The target is Rpo5 from Thermoproteaceae, a subunit of the archaeal DNA-directed RNA polymerase. Its site spans helices, strands and loops, and combines a patch of aromatic and aliphatic side chains with several lysines. The binder is an antibody Fv.

Target sequence: MSSGGRRRKTEERFRRILEHEYMPKAEIVPKEEVKEILRQLNAKVFQLPWIRASDPLARAIGAKPGNVIRIIRKSDTAGEFVTYRFVVPG

Starting Fv: VH: EVQLVQSGAEVKKPGSSVKVSCKASGGSISFNFISWVRQAPGQGLEWMGGILAKLEIYNYAQKFQGRVTITADESTSTAYMELSSLRSEDTAVYYCARADILGDPDLLDSWGQGTLVTVSS VL: NFMLTQPHSVSESPGKTVTISCTRSSGSIRSDDVYWYQQRPGSAPTTVIYRDDQRPSGVPDRFSGSIDSSSNSASLTISGLKTEDEADYYCQSIDMSLEVVVFGGGTKLTVL

This is the structural model for those sequences.
């Protein structure tokens, strides 16, 4: 019998998010915006892909555990991609 | 091991409000989703709502919208449930329970001892 | 949104096997994990099965969980029944469309 945790199912849903070599912009989502973003994604915050607070990108923008960060990737050919990650301890 | 300790039993009159506390010891509630679940005498478990303390993200069961307020205070590791406009049907044991959202966010793996709220005239 | 339906009561003799069903009213039982709690009189619930079929440490291996897609149900099976197993049992899942926790109605297990 296969059983997946809620996080595995969510990771499959967001697996299509592309990463680019360009310098991605990242910013901390204001707390008051987080609930609306989660509603739009039809997701709970812990279902977002995680990023550890020690990750260089999180450190560069001063993200702390509990923050949600917005990562904006731009491509000359593909346009703009927005992804979200949940900052966890570690 | 995280333990949840709730405030003591209360006797209330119809039309009043009650606020039950749930304090965690042995750990922080910052990354816990704290649920409130009630159980009327001889009845089953009924989820009322819950809160993720770190982000103050909460959700309420539709039945309790407008009467329930769930809050949390990270600094004291305490969650609260306030139920207003009490009626005799609200007589129940009220439990808090937690899910560690960094483990299994759907599992209520620790429960408080319960708080009996009796609503009588 | 969905409901979880359990039999109101079941009974069986010590040493025998009992199965408690938990039928999901809409959507697939496989869409969301199922959890099982035991509640003894006067006590808070405790976990006996998580994520469909996993046992927490300290729960005897005579407790097992399973999923049956054809009946759209989960089951808690307790073999080698002991009098200490007499309790109320609840299944639980999450309704992601409403973002709510859903409990079954509960089953009173009597060990005769």
């Amino acid at each position: 019998m296969s059983s997946g945790g809620r996080r595995r199912k969510t990771e499959e849903r967001f697996r299509r998010i592309l990463e680019h070599e360009y310098m991605p912009k990242a910013e901390i989502v204001p707390k008051e915006e987080v609930k609306e973003i989660l509603r739009q994604l039809n997701a709970k915050v812990f279902q977002l892909p995680w990023i550890r607070a020690s990750d260089p990108l999180a450190r560069a923008i001063g993200a702390k555990p509990g923050n949600v960060i917005r990562i904006i990737r731009k491509s000359d050919t593909a346009g703009e991609f927005v992804t979200y990650r949940f900052v966890v301890p570690g | 091991e995280v333990q949840l300790v709730q405030s003591g039993a209360e006797v209330k009159k119809p039309g009043s409000s009650v606020k039950v506390s749930c304090k965690a010891s042995g750990g922080s509630i910052s990354f816990n989703f704290i649920s409130w679940v009630r159980q009327a005498p001889g009845q089953g478990l009924e989820w009322m709502g819950g809160i993720l303390a770190k982000l103050e993200i909460y959700n309420y069961a539709q039945k309790f919208q407008g009467r329930v307020t769930i809050t949390a205070d990270e600094s004291t590791s305490t969650a609260y449930m306030e139920l207003s406009s009490l009626r005799s049907e609200d007589t129940a044991v009220y439990y808090c329970a937690r899910a560690d959202i960094l483990g299994d966010p759907d599992l209520l793996d620790s429960w408080g001892q319960g708080t009996l709220v009796t609503v009588s005239s | 949104n969905f409901m979880l339906t359990q039999p109101h009561s079941v009974s069986e003799s010590p040493g025998k096997t009992v199965t408690i069903s938990c039928t999901r009213s809409s959507g697939s039982i496989r869409s969301d994990d199922v959890y099982w709690y035991q509640q003894r009189p006067g006590s808070a619930p405790t976990t006996v099965i998580y994520r469909d079929d996993q046992r927490p440490s300290g729960v005897p291996d005579r407790f097992s969980g399973s999923i049956d897609s054809s009946s759209n149900s989960a089951s808690l099976t307790i073999s080698g029944l002991k009098t200490e197993d007499e309790a109320d049992y609840y299944c639980q899942s999450i309704d992601m469309s409403l973002e709510v926790v859903v409990f079954g109605g509960g089953t009173k297990l009597t060990v005769l």

Residues are numbered sequentially along each chain, not by an antibody scheme. Every structure here is a computational estimate, as is every gain, loss or lack of change in binding. Each mutant is made from and compared with the parent, the best design so far.

## Mutant 1: heavy-chain L102W

Heavy-chain L102, in CDR-H3, rests against target W50, V88 and P89. Replacing it with tryptophan is predicted to diminish binding. The mutant has no reliable pose, so its contacts are unknown, but the indole may be too bulky for the space leucine fills.

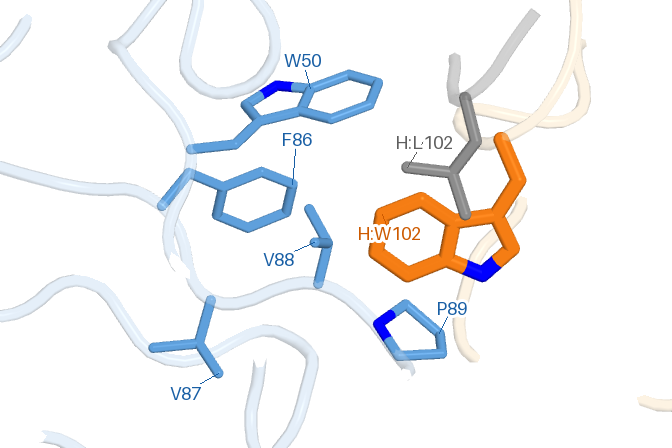
Heavy-chain L102W near target W50, F86, V88 and P89, with the old side chain gray, the new one orange and target residues blue. In every panel, a dashed line is a polar contact in that particular model; the description keeps to bonds found in a majority of the models.

## Mutant 2: heavy-chain Y58D

In CDR-H2, heavy-chain Y58 only grazes target K35. Aspartate here is predicted to boost binding, and Y58D enters the parent. The new carboxylate forms a salt bridge with target K35, suggesting that this helix lysine is better matched by a negative charge than by a loosely placed ring.

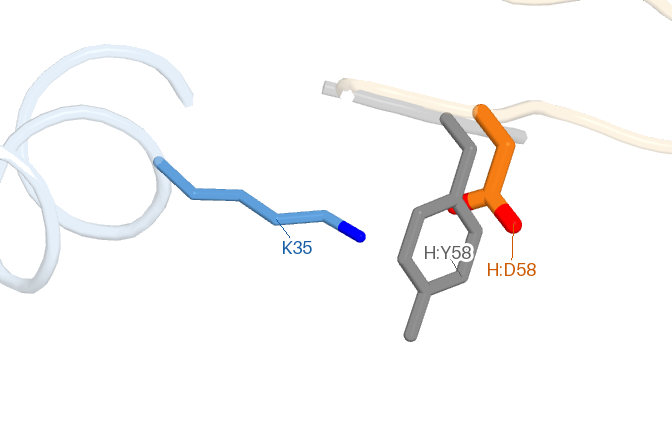
Heavy-chain Y58D beside target K35.

## Mutant 3: light-chain E99W

This substitution puts tryptophan in place of light-chain E99, a CDR-L3 residue lying against target K44. Predicted binding diminishes, and the parent stays. The tryptophan touches target K44 and F46, but light-chain M96 loses its contact with that lysine. This loss, along with the removal of a negative charge, may outweigh the added aromatic contact.

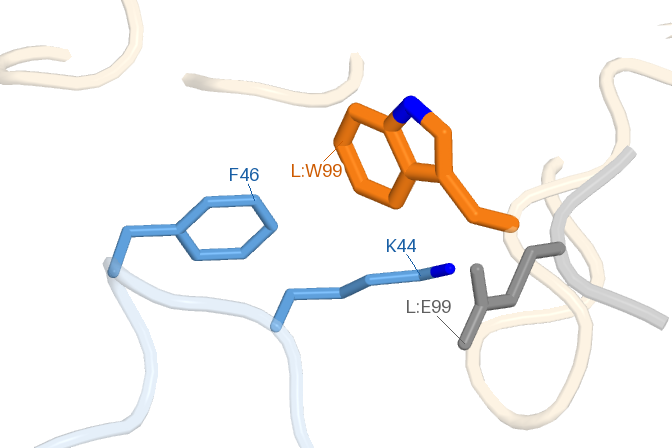
Light-chain E99W with target K44 and F46, the parent overlaid on the mutant's pose.

## Mutant 4: heavy-chain F31M

Heavy-chain F31, in CDR-H1, nestles among target P65, G66, F86 and P89. A change to methionine is predicted to diminish binding. No dependable model of the complex emerges. Methionine is still hydrophobic, but a flexible chain probably substitutes poorly for a flat ring against prolines and an aromatic neighbor.

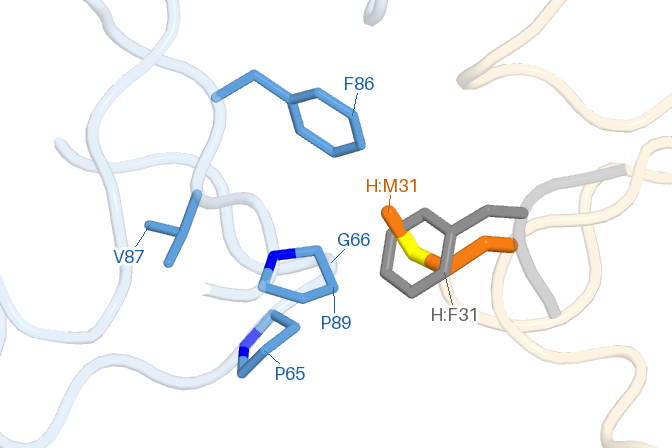
Heavy-chain F31M among target P65, G66, F86 and P89.

## Mutant 5: heavy-chain L102I

The CDR-H3 leucine that meets target W50, V88 and P89 becomes its isomer, isoleucine. Binding is predicted to diminish sharply, and the Fv cannot be placed with confidence. Since the size is unchanged, shape is the likely cause: isoleucine branches next to the backbone, which could alter both its reach and the loop's conformation.

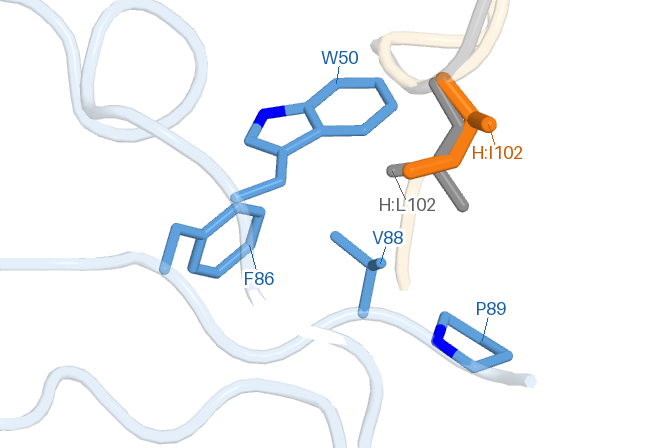
Heavy-chain L102I laid onto the parent's pose, with target W50, F86, V88 and P89.

## Mutant 6: heavy-chain I57L

Heavy-chain I57, in CDR-H2, makes only glancing contact with target L38. Leucine leaves predicted binding essentially unchanged and is not carried forward. It settles against target K35 and V45, while heavy-chain D58 gains a backbone hydrogen bond to target K35. The contacts do not explain why these additions bring no benefit.

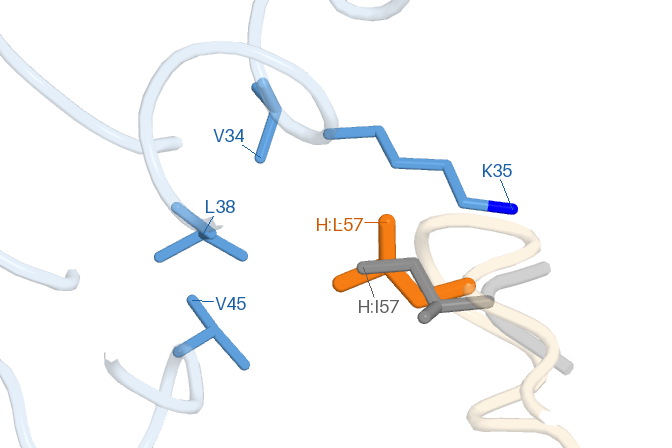
Heavy-chain I57L near target V34, K35, L38 and V45.

## Mutant 7: heavy-chain F31I

Isoleucine replaces the CDR-H1 phenylalanine that sits against target P65, G66, F86 and P89. The substitution is predicted to diminish binding greatly. The resulting pose is too uncertain to read, though a short, branched side chain plausibly cannot span the surface that the ring covers.

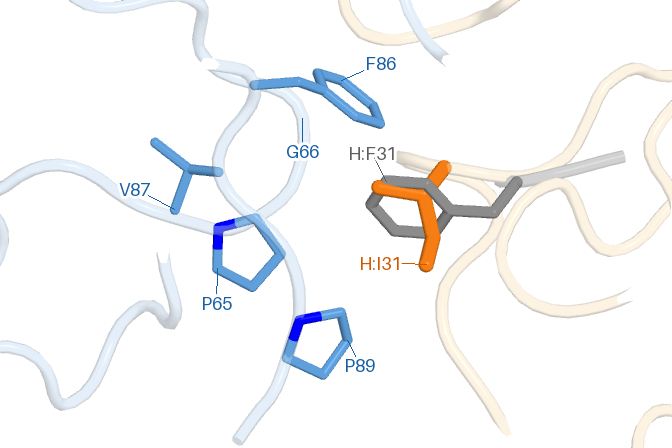
Heavy-chain F31I with target P65, G66, F86 and P89.

## Mutant 8: light-chain M96D

Light-chain M96, in CDR-L3, leans on target K44. Exchanging it for aspartate is predicted to boost binding, so M96D joins heavy-chain Y58D in the parent. A salt bridge to target K44 replaces the packing contact. Complementary charge apparently suits this loop lysine better than a nonpolar neighbor does.

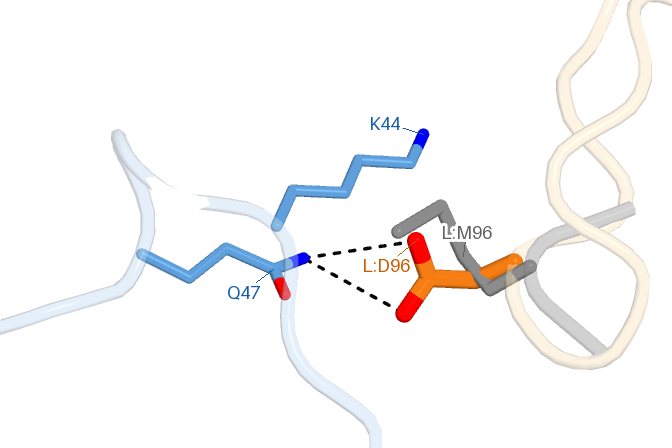
Light-chain M96D beside target K44 and Q47.

## Mutant 9: light-chain I94Y

Also in CDR-L3, light-chain I94 just brushes target K44. With tyrosine in its place, predicted binding diminishes, and the parent keeps isoleucine. The tyrosine both lies against target K44 and hydrogen-bonds to it, so the contacts do not account for the result. One possibility is that the loop accommodates the larger ring poorly.

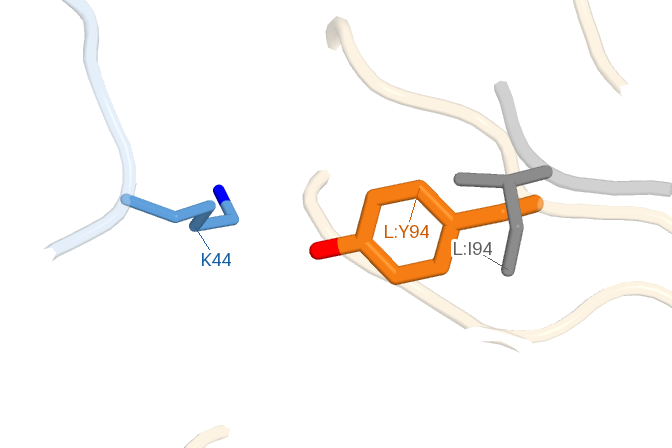
Light-chain I94Y next to target K44.

## Mutant 10: heavy-chain L55Y

Heavy-chain L55, in CDR-H2, makes a hydrophobic contact with target V45. Tyrosine is predicted to diminish binding severely. There is no trustworthy pose to inspect, but a longer, rigid side chain with a polar tip may crowd a spot that fits leucine.

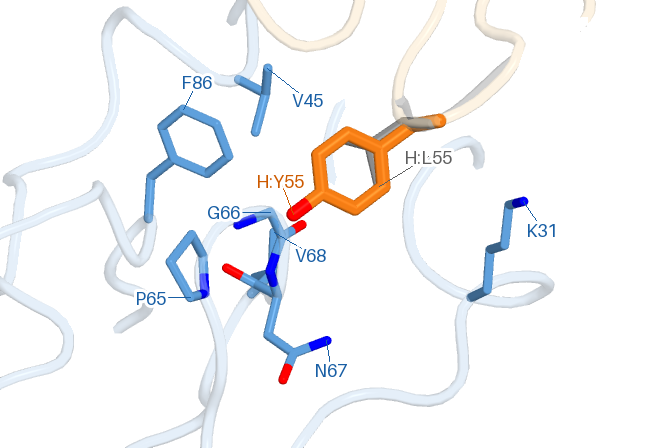
Heavy-chain L55Y laid onto the parent's pose, with target residues including K31, V45, G66 and F86.

## Mutant 11: heavy-chain F31Y

This substitution adds a hydroxyl to the CDR-H1 ring that contacts target P65, G66, F86 and P89. Predicted binding diminishes steeply, and the arrangement of the complex is left unresolved. The hydroxyl may lack room or a hydrogen-bond partner. Taken with methionine and isoleucine, this suggests a close fit around an unsubstituted phenyl ring.

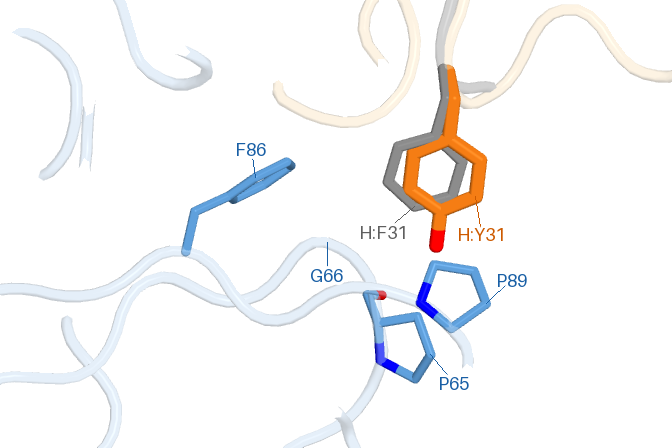
Heavy-chain F31Y among target P65, G66, F86 and P89.

## Mutant 12: heavy-chain E56D and light-chain E99D

Two glutamates are shortened together. Heavy-chain E56, in CDR-H2, forms a salt bridge with target K31, and light-chain E99, in CDR-L3, rests on target K44. The pair is predicted to boost binding, and both substitutions pass into the parent.

Heavy-chain D56 has no persistent contact with the target. Light-chain D99 stays against target K44 and forms salt bridges with it and with target R6, while light-chain D96 loses its own bridge to target K44. CDR-H3 also engages the target's N-terminal segment: heavy-chain L102 and G103 make backbone hydrogen bonds to target R7, and heavy-chain D104 touches target G4. The new polar contacts may more than repay the lost bridges, but neither substitution can be credited alone.

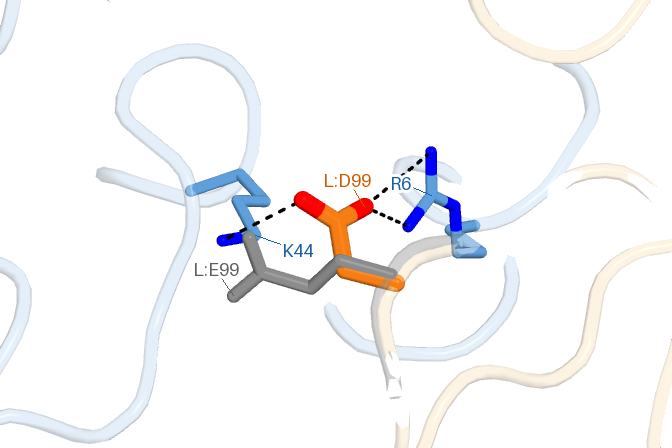
Light-chain E99D with target R6 and K44, the parent overlaid on the mutant's pose.

## Mutant 13: heavy-chain K54V

Heavy-chain K54, in CDR-H2, lies over target G66. Valine is predicted to boost binding, making this mutant the parent. The contact with target G66 persists, and neighboring heavy-chain L55 now reaches target V34. A compact side chain may let the loop sit more snugly, and shedding a positive charge near a lysine-rich surface could also help.

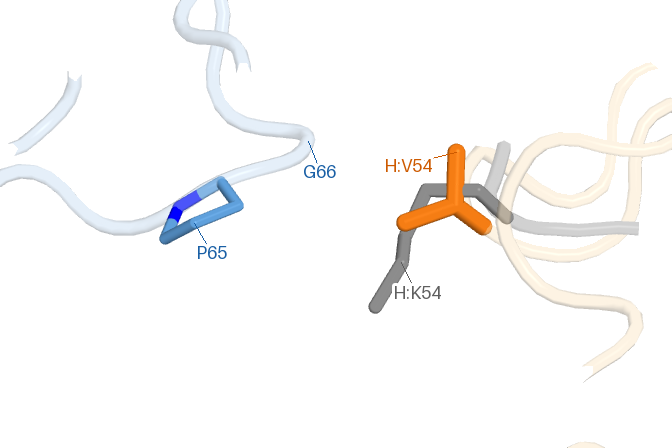
Heavy-chain K54V beside target P65 and G66.

## Mutant 14: heavy-chain P105I

In CDR-H3, heavy-chain P105 sits against target F46. Binding is predicted to diminish greatly when it becomes isoleucine. The new residue still touches target F46, but heavy-chain I101 no longer does. Proline's constrained backbone probably holds the loop in a shape that lets both residues meet the ring.

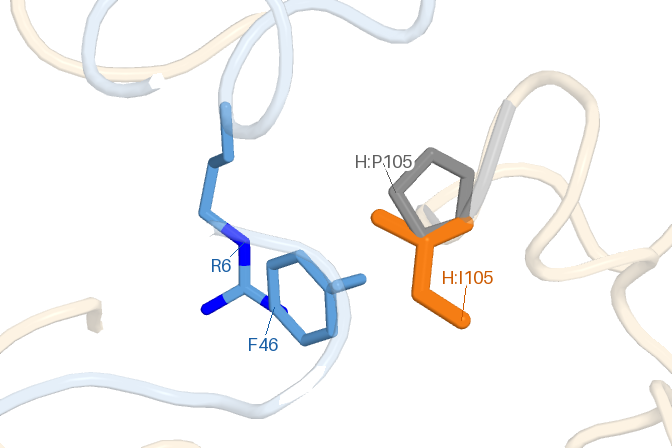
Heavy-chain P105I with target R6 and F46, the parent superposed on the mutant's pose.

## Mutant 15: heavy-chain L102F

Phenylalanine takes the place of the CDR-H3 leucine contacting target W50, V88 and P89. This is predicted to diminish binding. The ring keeps those partners and adds target F86, but the pose shifts. As may be true of tryptophan, the extra bulk seems to fit only at a cost to the wider interface.

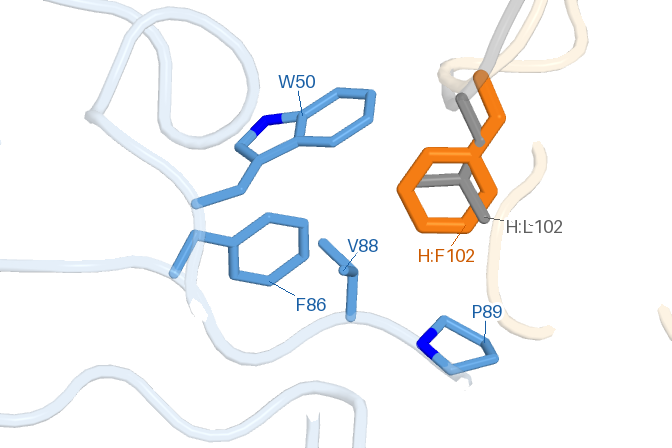
Heavy-chain L102F among target W50, F86, V88 and P89.

## Mutant 16: heavy-chain D58E and light-chain R30G

Heavy-chain D58, which in this parent holds target K35 through a salt bridge and a backbone hydrogen bond, lengthens to glutamate. Light-chain R30, a CDR-L1 residue with no lasting target contact, becomes glycine. Predicted binding stays about level, and neither substitution is kept.

Heavy-chain E58 only skims target K35, and light-chain G30 remains unengaged. A nearby negative charge may be enough without a direct bridge, or removing the arginine may offset a loss. This mutant cannot separate the two.

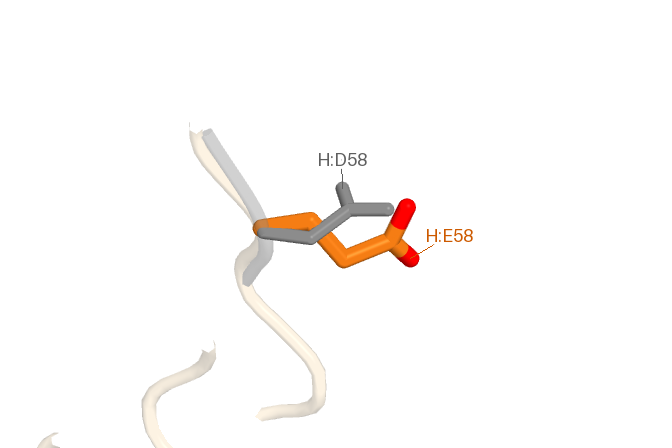
Heavy-chain D58E, with the parent overlaid on the mutant's pose and no target residue near enough to draw.

## Mutant 17: heavy-chain I57Y

Heavy-chain I57 now lightly touches target V34, K35 and L38. Tyrosine at this CDR-H2 position is predicted to diminish binding sharply. It makes only marginal contact with target K35, and heavy-chain D58 loses its salt bridge to that lysine. Since leucine is tolerated, the likely problem is a ring large enough to disturb how the loop meets the helix.

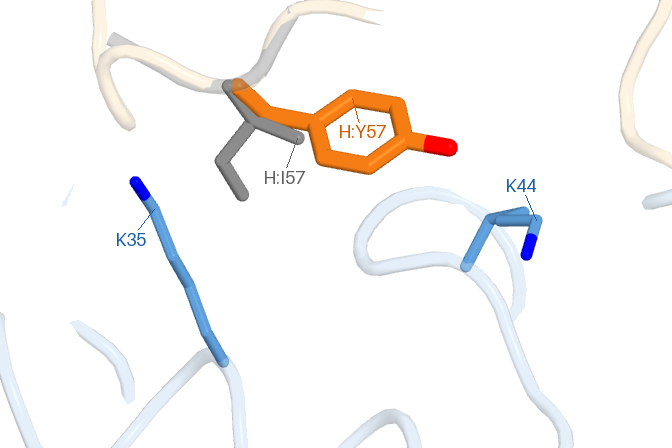
Heavy-chain I57Y with target K35 and K44, the parent superposed on the mutant's pose.

## The final design

Mutant 13 is the best of the series, carrying heavy-chain K54V, E56D and Y58D with light-chain M96D and E99D. It is predicted to bind far better than the starting Fv, and its interface is modelled with confidence.

Final Fv: VH: EVQLVQSGAEVKKPGSSVKVSCKASGGSISFNFISWVRQAPGQGLEWMGGILAVLDIDNYAQKFQGRVTITADESTSTAYMELSSLRSEDTAVYYCARADILGDPDLLDSWGQGTLVTVSS VL: NFMLTQPHSVSESPGKTVTISCTRSSGSIRSDDVYWYQQRPGSAPTTVIYRDDQRPSGVPDRFSGSIDSSSNSASLTISGLKTEDEADYYCQSIDDSLDVVVFGGGTKLTVL

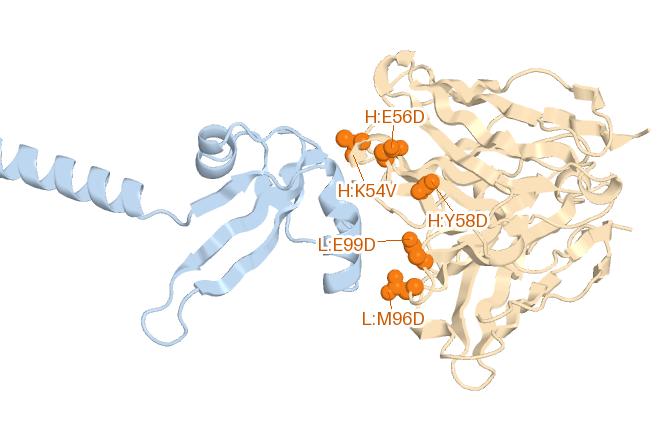
The whole final complex, with the target pale blue, the binder pale orange and side chains that differ from the start as orange spheres.

## What this target wants from a binder

The predictions favor a closely fitted hydrophobic center supplied by the heavy chain. Heavy-chain F31 offers a plain phenyl ring to target P65, G66, F86 and P89, and heavy-chain L102 fits target W50, V88 and P89 better than isoleucine or either aromatic residue tried. Heavy-chain I101 covers target F46 and F86, apparently supported by the proline at heavy-chain 105. In CDR-H2, compact aliphatic residues are preferred, with heavy-chain V54 over target G66 and heavy-chain L55 against target V34 and V45.

Around that center, the predictions favor acidic side chains facing the target's lysines: heavy-chain D58 at target K35, and light-chain D96 and D99 near target K44. Overall charge may matter more than any one bridge, since in the final model only heavy-chain D58 shows a salt bridge, while light-chain D99 simply rests against its lysine. The aspartates at heavy-chain 56 and light-chain 99 are supported only as a pair.

The predictions argue against replacing heavy-chain F31, L102 or P105, even with similar residues, and against aromatic bulk at heavy-chain 55 and 57 or light-chain 94 and 99. On this surface, a larger side chain can add contacts and still diminish predicted binding.